# A nanobody against haloarchaeal glyoxylate reductase

This site on glyoxylate reductase from Halobacteria posed a mixed chemical problem: greasy side chains lay beside amides and carboxylates. A binder had to cover the former without leaving the latter short of polar partners. All structures and binding outcomes here came from computation, not experiment.

Target: MRVLVTDPIADAGIERLRAAGHEVVTAYDAAGTALLDAVADADGLIVRSGTDVTEELFAAAPDLQIVGRAGIGVDNIDIDAATDHGVIVANAPEGTSAQLPNTPLE

Starting nanobody (VHH): EVQLVESGGGLVQAGESLRLSCAASGSIASADLVGWYRQPPGKQREGVAAILKGGFTFYAESVKGRFAISKANAKNTVYLQMNSLRPEDTAVYYCKVLIEKRDYWGQGTQVTVSS

The two are predicted to dock like this:
Amino acid sequence: MRVLVTDPIADAGIERLRAAGHEVVTAYDAAGTALLDAVADADGLIVRSGTDVTEELFAAAPDLQIVGRAGIGVDNIDIDAATDHGVIVANAPEGTSAQLPNTPLE
Amino acid sequence: EVQLVESGGGLVQAGESLRLSCAASGSIASADLVGWYRQPPGKQREGVAAILKGGFTFYAESVKGRFAISKANAKNTVYLQMNSLRPEDTAVYYCKVLIEKRDYWGQGTQVTVSS
């Protein structure tokens, strides 16, 4: 998958995604038109608190499957818009590595 | 071309558990994403849980801690364990695999949770 990361996260998380065969693109501090352009081809989006994930973003990203928020909470993400576009929104503590090899109930 | 068939749905009481299965006609080991989606009555289909290539799991906040996604590559099967079911979990559940930007969907299985 092509995964866009718009806020800095731990390098280990990025490295694990790349080792699994995902293409990881970083665009730190992308905003406005630059963000919409960067997300257009993304299959996944990883953010922290610095990126607002809006209806406009979802509309600009027709291939988007998931949004992971590194850290606690998802208040910068429009959950109703994600639902309308079929996108899964989840917390991804310390990037994506905290989910492996832990129990599937987490 | 991959075909998916869901099973394991049914009528249950709130607080009970169900396990959904999704049998694939071909290998899912190299799929970029395998996932479960649901369409509640009168609403749009929404994402529930996914496994990305490499074993990364993602859950919608509404199901986190209650649902668990898994896959058995040797059986070409994706599972969804659903615990502590609530009436709002009532929906048709679909599995999906994503291979090279193409989505392959199952036909869906009905889950009904009564109070």

Numbering ran sequentially along each chain, not by an antibody scheme. Each mutant carried swaps in the binder and was compared with the template, the best design up to that point.

## 1. D32N, L33P

In CDR1, Asp32 rested on target Met1, and Leu33 on Met1, Gln65 and Ile66. Against the template, the D32N/L33P mutant's predicted hold was far looser. No reliable pose emerged; proline may have distorted the loop.

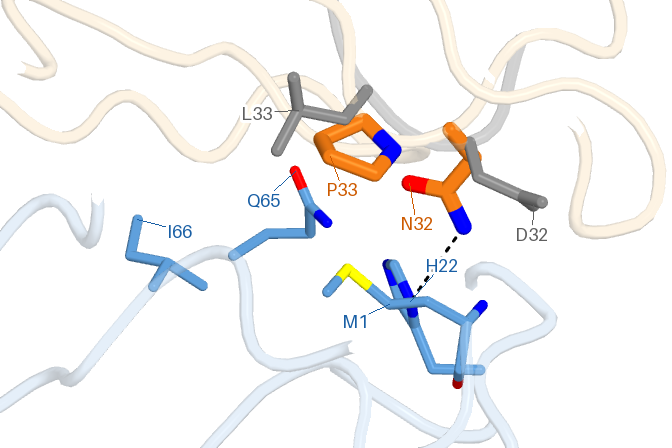
L33P and D32N near target Met1, Gln65 and Ile66, with old side chains gray, new ones orange and target residues blue. Each close-up shows one of several predicted models, with close polar atoms joined by dashes; only those that persist from model to model count as bonds in the text.

## 2. G54R, G55T

CDR2's Gly54 and Gly55 grazed target Ala20 and Leu100, respectively. For G54R/G55T, the predicted outcome was a large loss of affinity. The mutant found no convincing placement, perhaps because this turn needed glycine's backbone freedom.

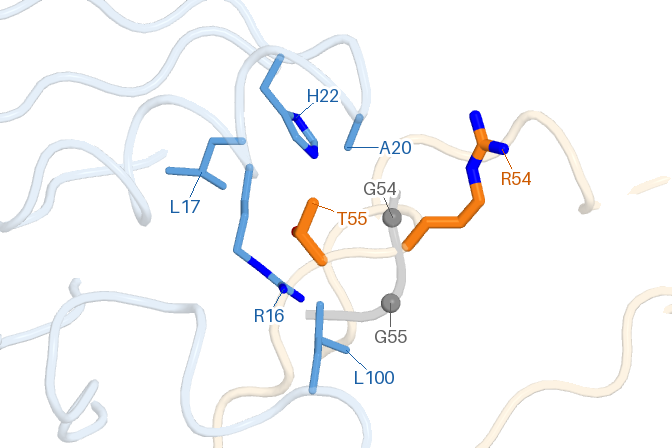
G55T and G54R laid onto the template's pose, near target Arg16, Ala20 and Leu100.

## 3. G55F, T57Y, D103E

Gly55 skimmed target Leu100, Thr57 had no stable partner, and CDR3's Asp103 brushed target Gln65. If tested, G55F/T57Y/D103E would be expected to trail the template. Glu103 hydrogen-bonded to Gln65, but Phe55 only grazed target Arg16, and Tyr57 target Gln99 and Pro104. The rings apparently added bulk with little burial.

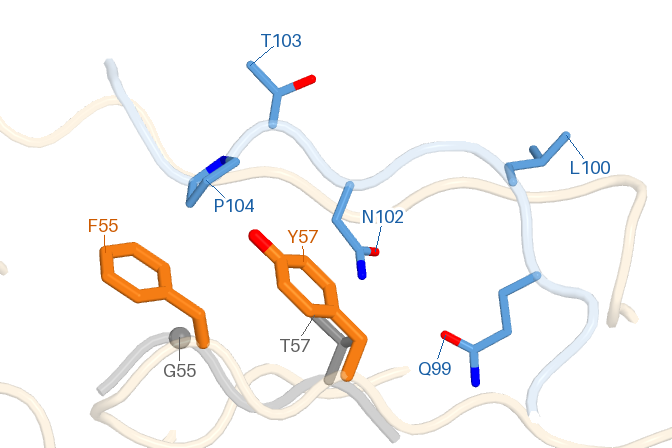
T57Y and G55F near target Gln99, Leu100 and Pro104.

## 4. K53S, F56I, D103I

Lys53's backbone hydrogen-bonded to target His22, Phe56 covered target Arg16, Leu17 and Thr96, and Asp103 brushed Gln65. For K53S/F56I/D103I, we expected weaker binding than the template's. The pose moved. Ser53 kept the backbone bond, but Ile56 hardly reached Arg16 and Leu17, and Ile103 only grazed Gln65. Losing the ring's broad surface probably contributed.

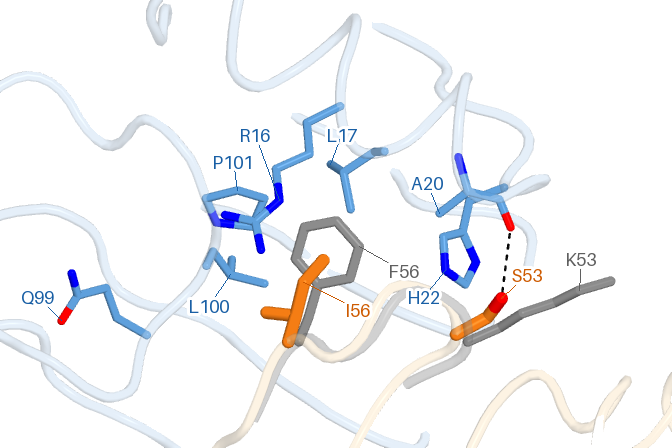
F56I and K53S near target Arg16, Leu17 and His22.

## 5. L33I, G55L, F58V

Leu33 contacted target Met1, Gln65 and Ile66, Gly55 skimmed Leu100, and CDR2's Phe58 lay on target Ile66 and Ala90. Computationally, L33I/G55L/F58V bound far less favorably than the template. No dependable pose remained to explain why, though valine may have been too short for that patch.

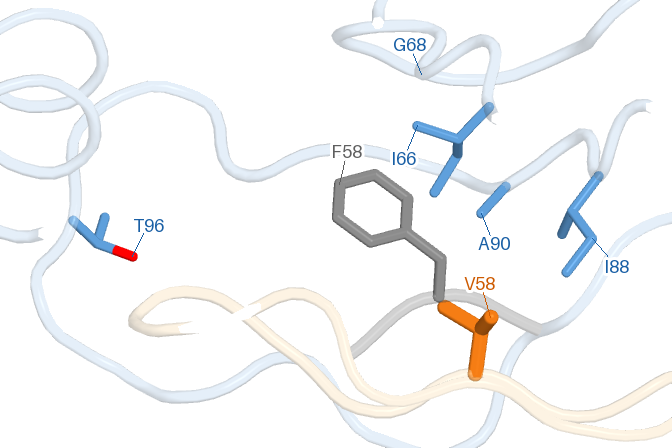
F58V near target Ile66, Ile88 and Ala90.

## 6. V34L, F58M

CDR1's Val34 made no lasting contact, while Phe58 lay on target Ile66 and Ala90. The modelled hold of V34L/F58M was firmer, and it became the template.

Leu34 stayed off the target, but Met58 added target Ala92 and Pro93, plausibly because a flexible chain followed the surface better than a ring. In the shifted pose, binder Tyr37, Gln44 and Phe56 gained target Ile88, Asp84 and Pro93, respectively. Neither swap was tried alone.

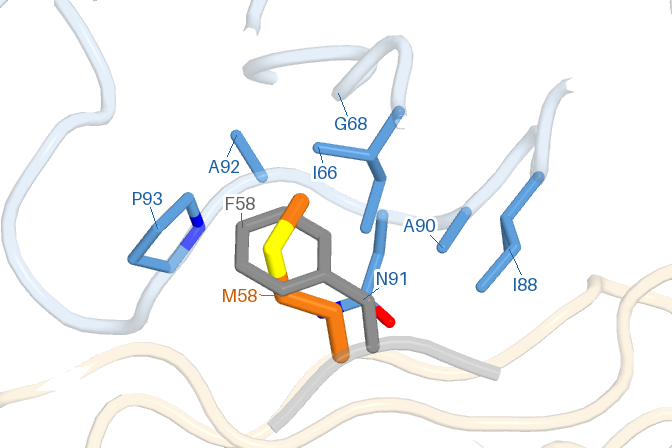
F58M near target Ile66, Ala90, Ala92 and Pro93.

## 7. D32Y, M58F, Y59I

Asp32 hydrogen-bonded to target Met1's backbone, Met58 spanned the patch from Ile66 to Pro93, and CDR2's Tyr59 made backbone hydrogen bonds with target Asn91. D32Y/M58F/Y59I brought a predicted loss of affinity. Tyr32 merely leaned on Met1, Phe58 traded Ala92 and Pro93 for target Gly68, and Ile59 lost the Asn91 bonds. Any of these could have mattered.

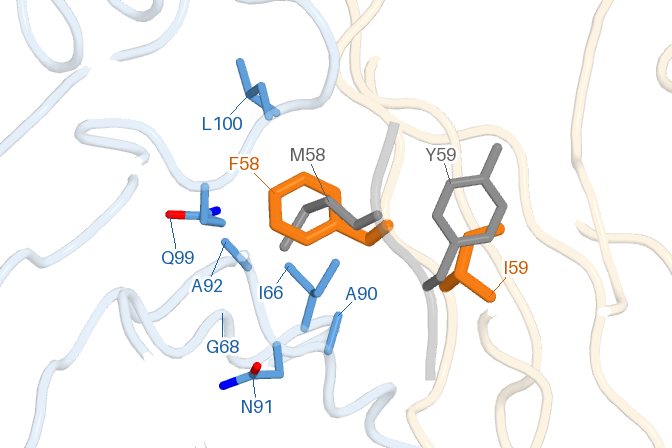
M58F and Y59I near target Ile66, Ala90 and Asn91.

## 8. L33Y, L52Y, Y59H

Leu33 sat against target Ile66, CDR2's Leu52 against Met1, and Tyr59 bonded to Asn91. In a test, L33Y/L52Y/Y59H would be expected to fall far behind the template. Its placement was unresolved; two tyrosines may have crowded spaces that fitted leucine.

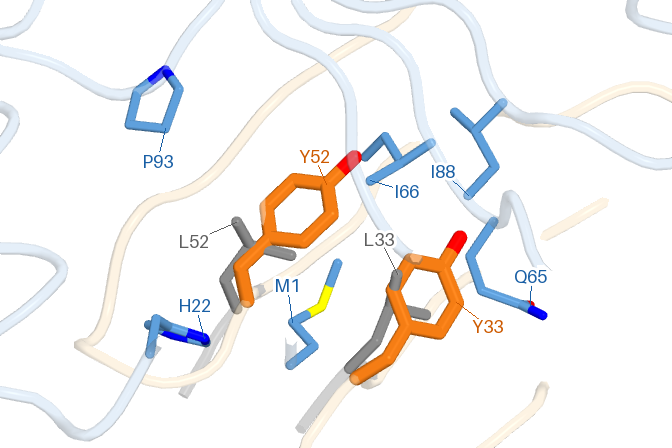
L52Y and L33Y laid onto the template's pose, near target Met1, Gln65 and Ile66.

## 9. R102V

Arg102 in CDR3 had no persistent target contact. We expected R102V to bind more weakly than the template. Val102 likewise had no partner, and a salt bridge between binder Glu61 and target Arg69 disappeared. The local contacts did not explain the result.

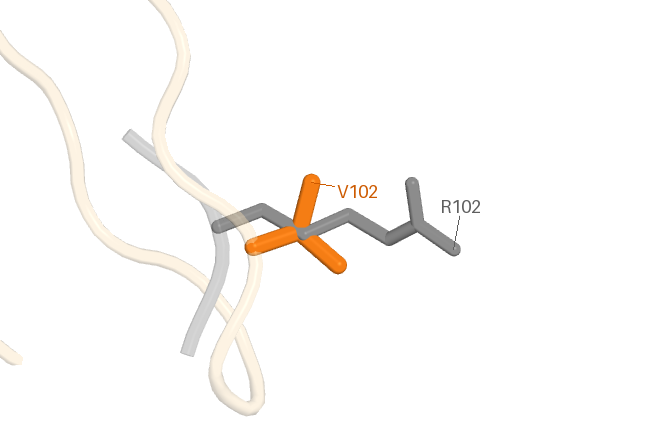
R102V, with no target residue close enough to draw.

## 10. F56Y, T57I, L98F

Phe56 covered target Arg16, Leu17, Ala20 and Pro93, Thr57 brushed Asn91, and CDR3's Leu98 rested on Gln65. In the calculations, F56Y/T57I/L98F compared very unfavorably with the template. Tyr56 lost Ala20, Ile57 had no stable partner, and Phe98 added target Asp43. The Glu61 bridge to target Arg69 also went. Tyrosine's hydroxyl may have suited the largely nonpolar patch poorly.

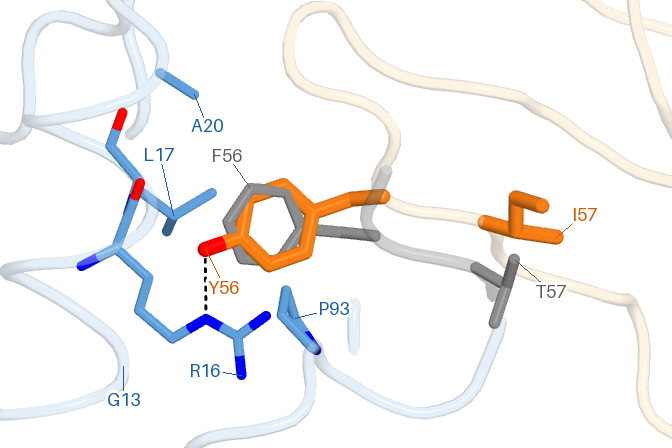
F56Y and T57I near target Arg16, Leu17, Ala20 and Pro93.

## 11. D32I, F56Y, T57D

Asp32 bonded to target Met1, Phe56 covered the helix around target Leu17, and Thr57 brushed Asn91. The predicted grip of D32I/F56Y/T57D was much looser than the template's. No trustworthy pose emerged, although isoleucine could not have supplied aspartate's side-chain hydrogen bond.

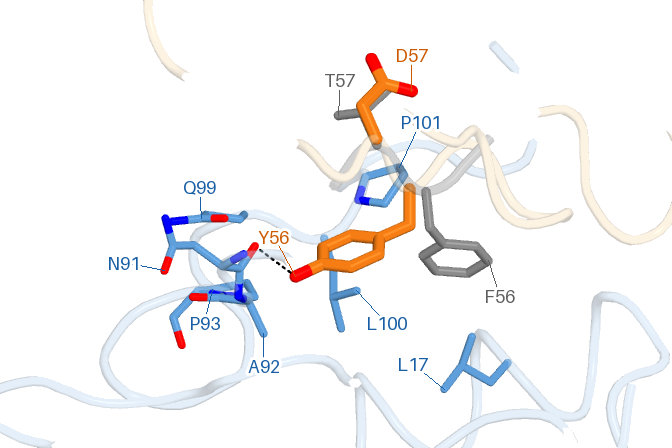
F56Y and T57D near target Leu17, Asn91 and Pro93.

## 12. L98F

Leu98 rested on target Gln65. For L98F alone, the prediction was a gain of affinity, making this the template.

Phe98 reached both Gln65 and target Asp43, and binder Lys101 also settled against Asp43. The broader ring probably covered this polar edge more fully. Mutant 10's setback therefore likely came from its other swaps.

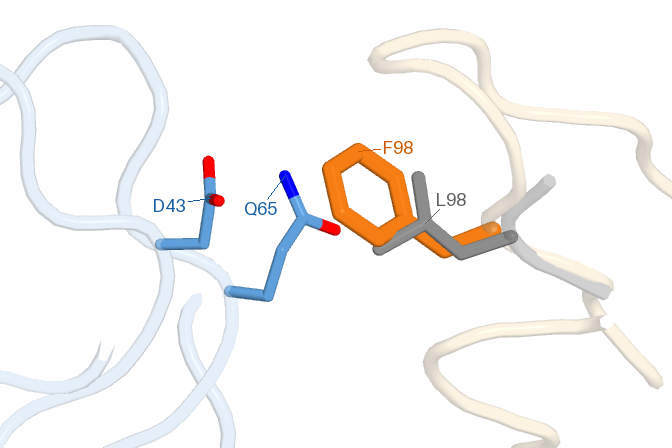
L98F near target Asp43 and Gln65.

## 13. F56I, M58F

Phe56 and Met58 shared target Pro93, the former also covering the helix and the latter Ile66, Ala90 and Ala92. If tested, F56I/M58F would be expected to lag far behind the template. Ile56 lost Ala20 and Pro93, Phe58 lost Ala92, and binder Tyr59 lost its backbone-to-backbone bond with target Asn91. New contacts from binder Lys101 apparently could not compensate.

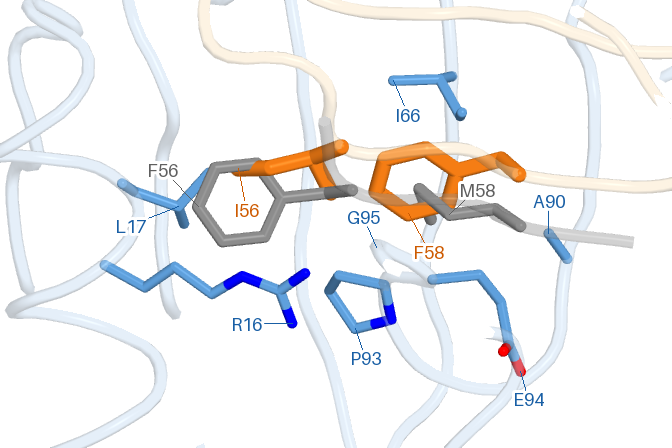
M58F and F56I near target Leu17, Ile66 and Pro93.

## 14. D32N, K96G

Asp32 hydrogen-bonded to target Met1, and CDR3's Lys96 to target Gln65. For D32N/K96G, we expected much weaker binding than the template's. Asn32 preserved the Met1 contacts, whereas Gly96 lost Gln65 and binder Lys101 lost its salt bridge to target Asp43. Removing lysine was the likelier cause, though it was not isolated.

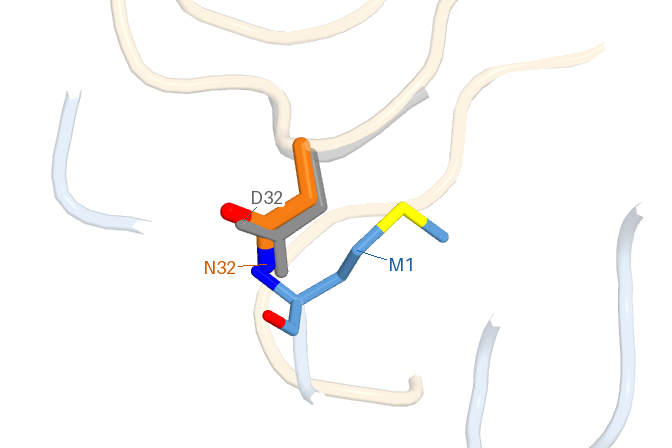
D32N near target Met1.

## 15. K53P

Lys53 hydrogen-bonded through its backbone to target His22. Computationally, K53P bound far less favorably than the template. Pro53 kept that bond and even pressed against His22, but binder Phe56, Lys64 and Lys101 lost packing against target Ala20, Asn91 and Asp43, respectively. Proline's rigidity may have unsettled the wider fit.

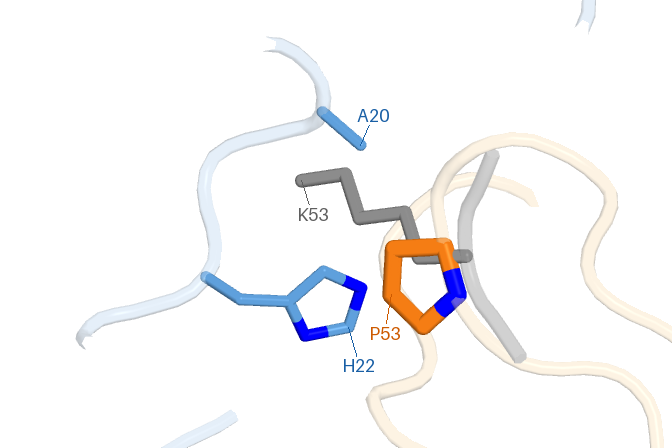
K53P near target Ala20 and His22.

## 16. A29S, T57P, D103N

CDR1's Ala29 and CDR2's Thr57 had no stable partners, and Asp103 brushed target Gln65. The modelled hold of A29S/T57P/D103N was firmer, so it became the template.

Ser29 and Pro57 stayed off the target, while Asn103 hydrogen-bonded to Gln65. Binder Tyr37 gained a bond to target Gly86's backbone, though Met58 lost target Ala90. A neutral amide may have suited this acidic neighborhood, and proline may have steadied CDR2, but their contributions were not separated.

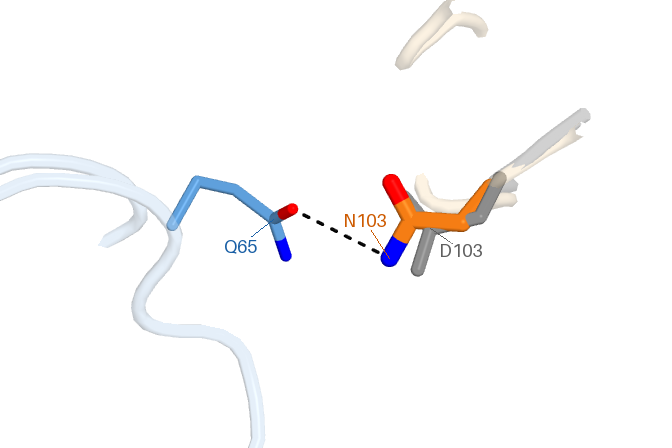
D103N near target Gln65.

## 17. D32P, F56Y, N103R

Asp32 bonded to target Met1, Phe56 covered the helix and Pro93, and Asn103 bonded to Gln65. D32P/F56Y/N103R gave a steep predicted loss of affinity. Arg103 kept its bond, but Pro32 did not, and Tyr56 retained only target Arg16. Binder Met58 also lost target Pro93, suggesting that CDR2 was poorly seated.

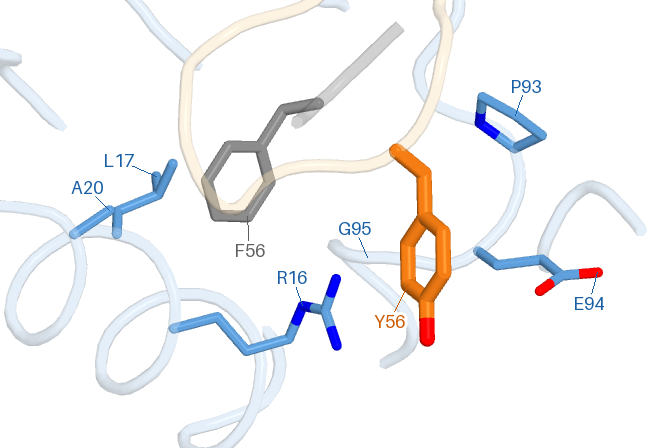
F56Y near target Arg16, Leu17, Ala20 and Pro93.

## 18. L33I, A50T, F98T

Leu33 sat on target Ile66, CDR2's Ala50 grazed Ile66 and Ile88, and Phe98 covered Asp43 and Gln65. On testing, L33I/A50T/F98T would be expected to finish far behind the template. The pose moved: Ile33 switched to target Met1 and Gln65, Thr50 pressed on both target isoleucines, and Thr98 scarcely reached Gln65. Binder Asp32, Tyr37 and Gln44 lost hydrogen bonds. Crowding at 50 and lost coverage at 98 were plausible causes.

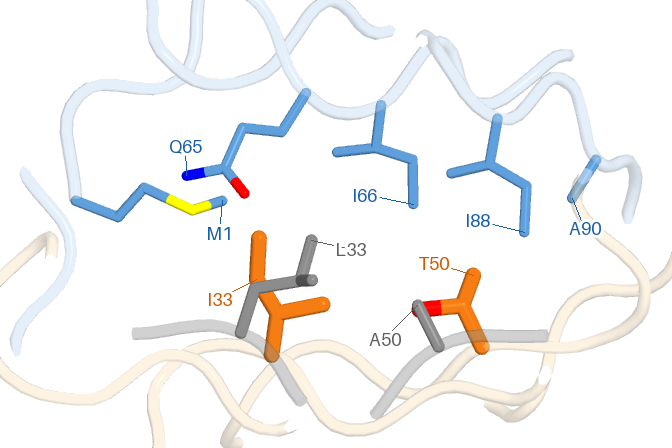
L33I and A50T near target Met1, Gln65, Ile66 and Ile88.

## What the predictions favored

Mutant 16 was the best design, carrying A29S, V34L, T57P, F58M, L98F and D103N. Its interface was confidently modelled, and its predicted binding far surpassed the starting nanobody's.

Final nanobody: EVQLVESGGGLVQAGESLRLSCAASGSISSADLLGWYRQPPGKQREGVAAILKGGFPMYAESVKGRFAISKANAKNTVYLQMNSLRPEDTAVYYCKVFIEKRNYWGQGTQVTVSS

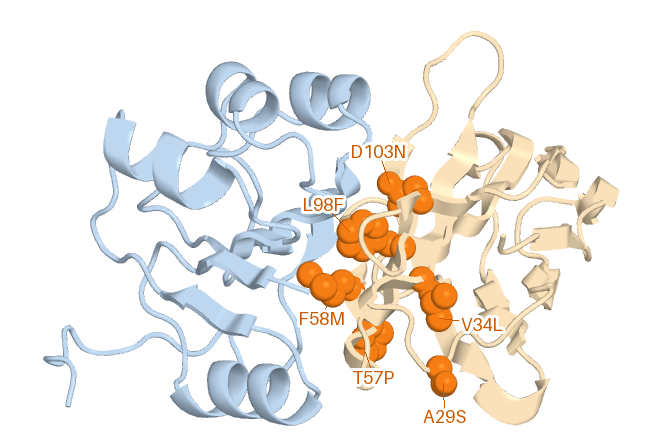
The final complex, with the target pale blue, the binder pale orange and side chains that differ from the start as orange spheres.

The predictions favored a nonpolar center: binder Phe56 over the target's Leu17 helix and Pro93, flexible Met58 across target Ile66, Ala92 and Pro93, and leucines at 33 and 52 against target Ile66 and Met1.

Around it, they favored matched polar partners. Binder Lys96 and Asn103 bonded to target Gln65 beside the Phe98 ring, and binder Lys101 paired with target Asp43 and Asp63. Binder Asp32, Tyr37, Gln44, Lys53 and Tyr59 hydrogen-bonded to target Met1, Gly86, Asp84, His22 and Asn91, respectively.

The clearest swaps to avoid were K53P and R102V, each unfavorable alone. Evidence from combined swaps also argued against replacing binder Gly54, Gly55 or Leu33, putting tyrosine or isoleucine at 56, or removing Lys96. A new contact counted for little in these predictions when the surrounding fit was lost.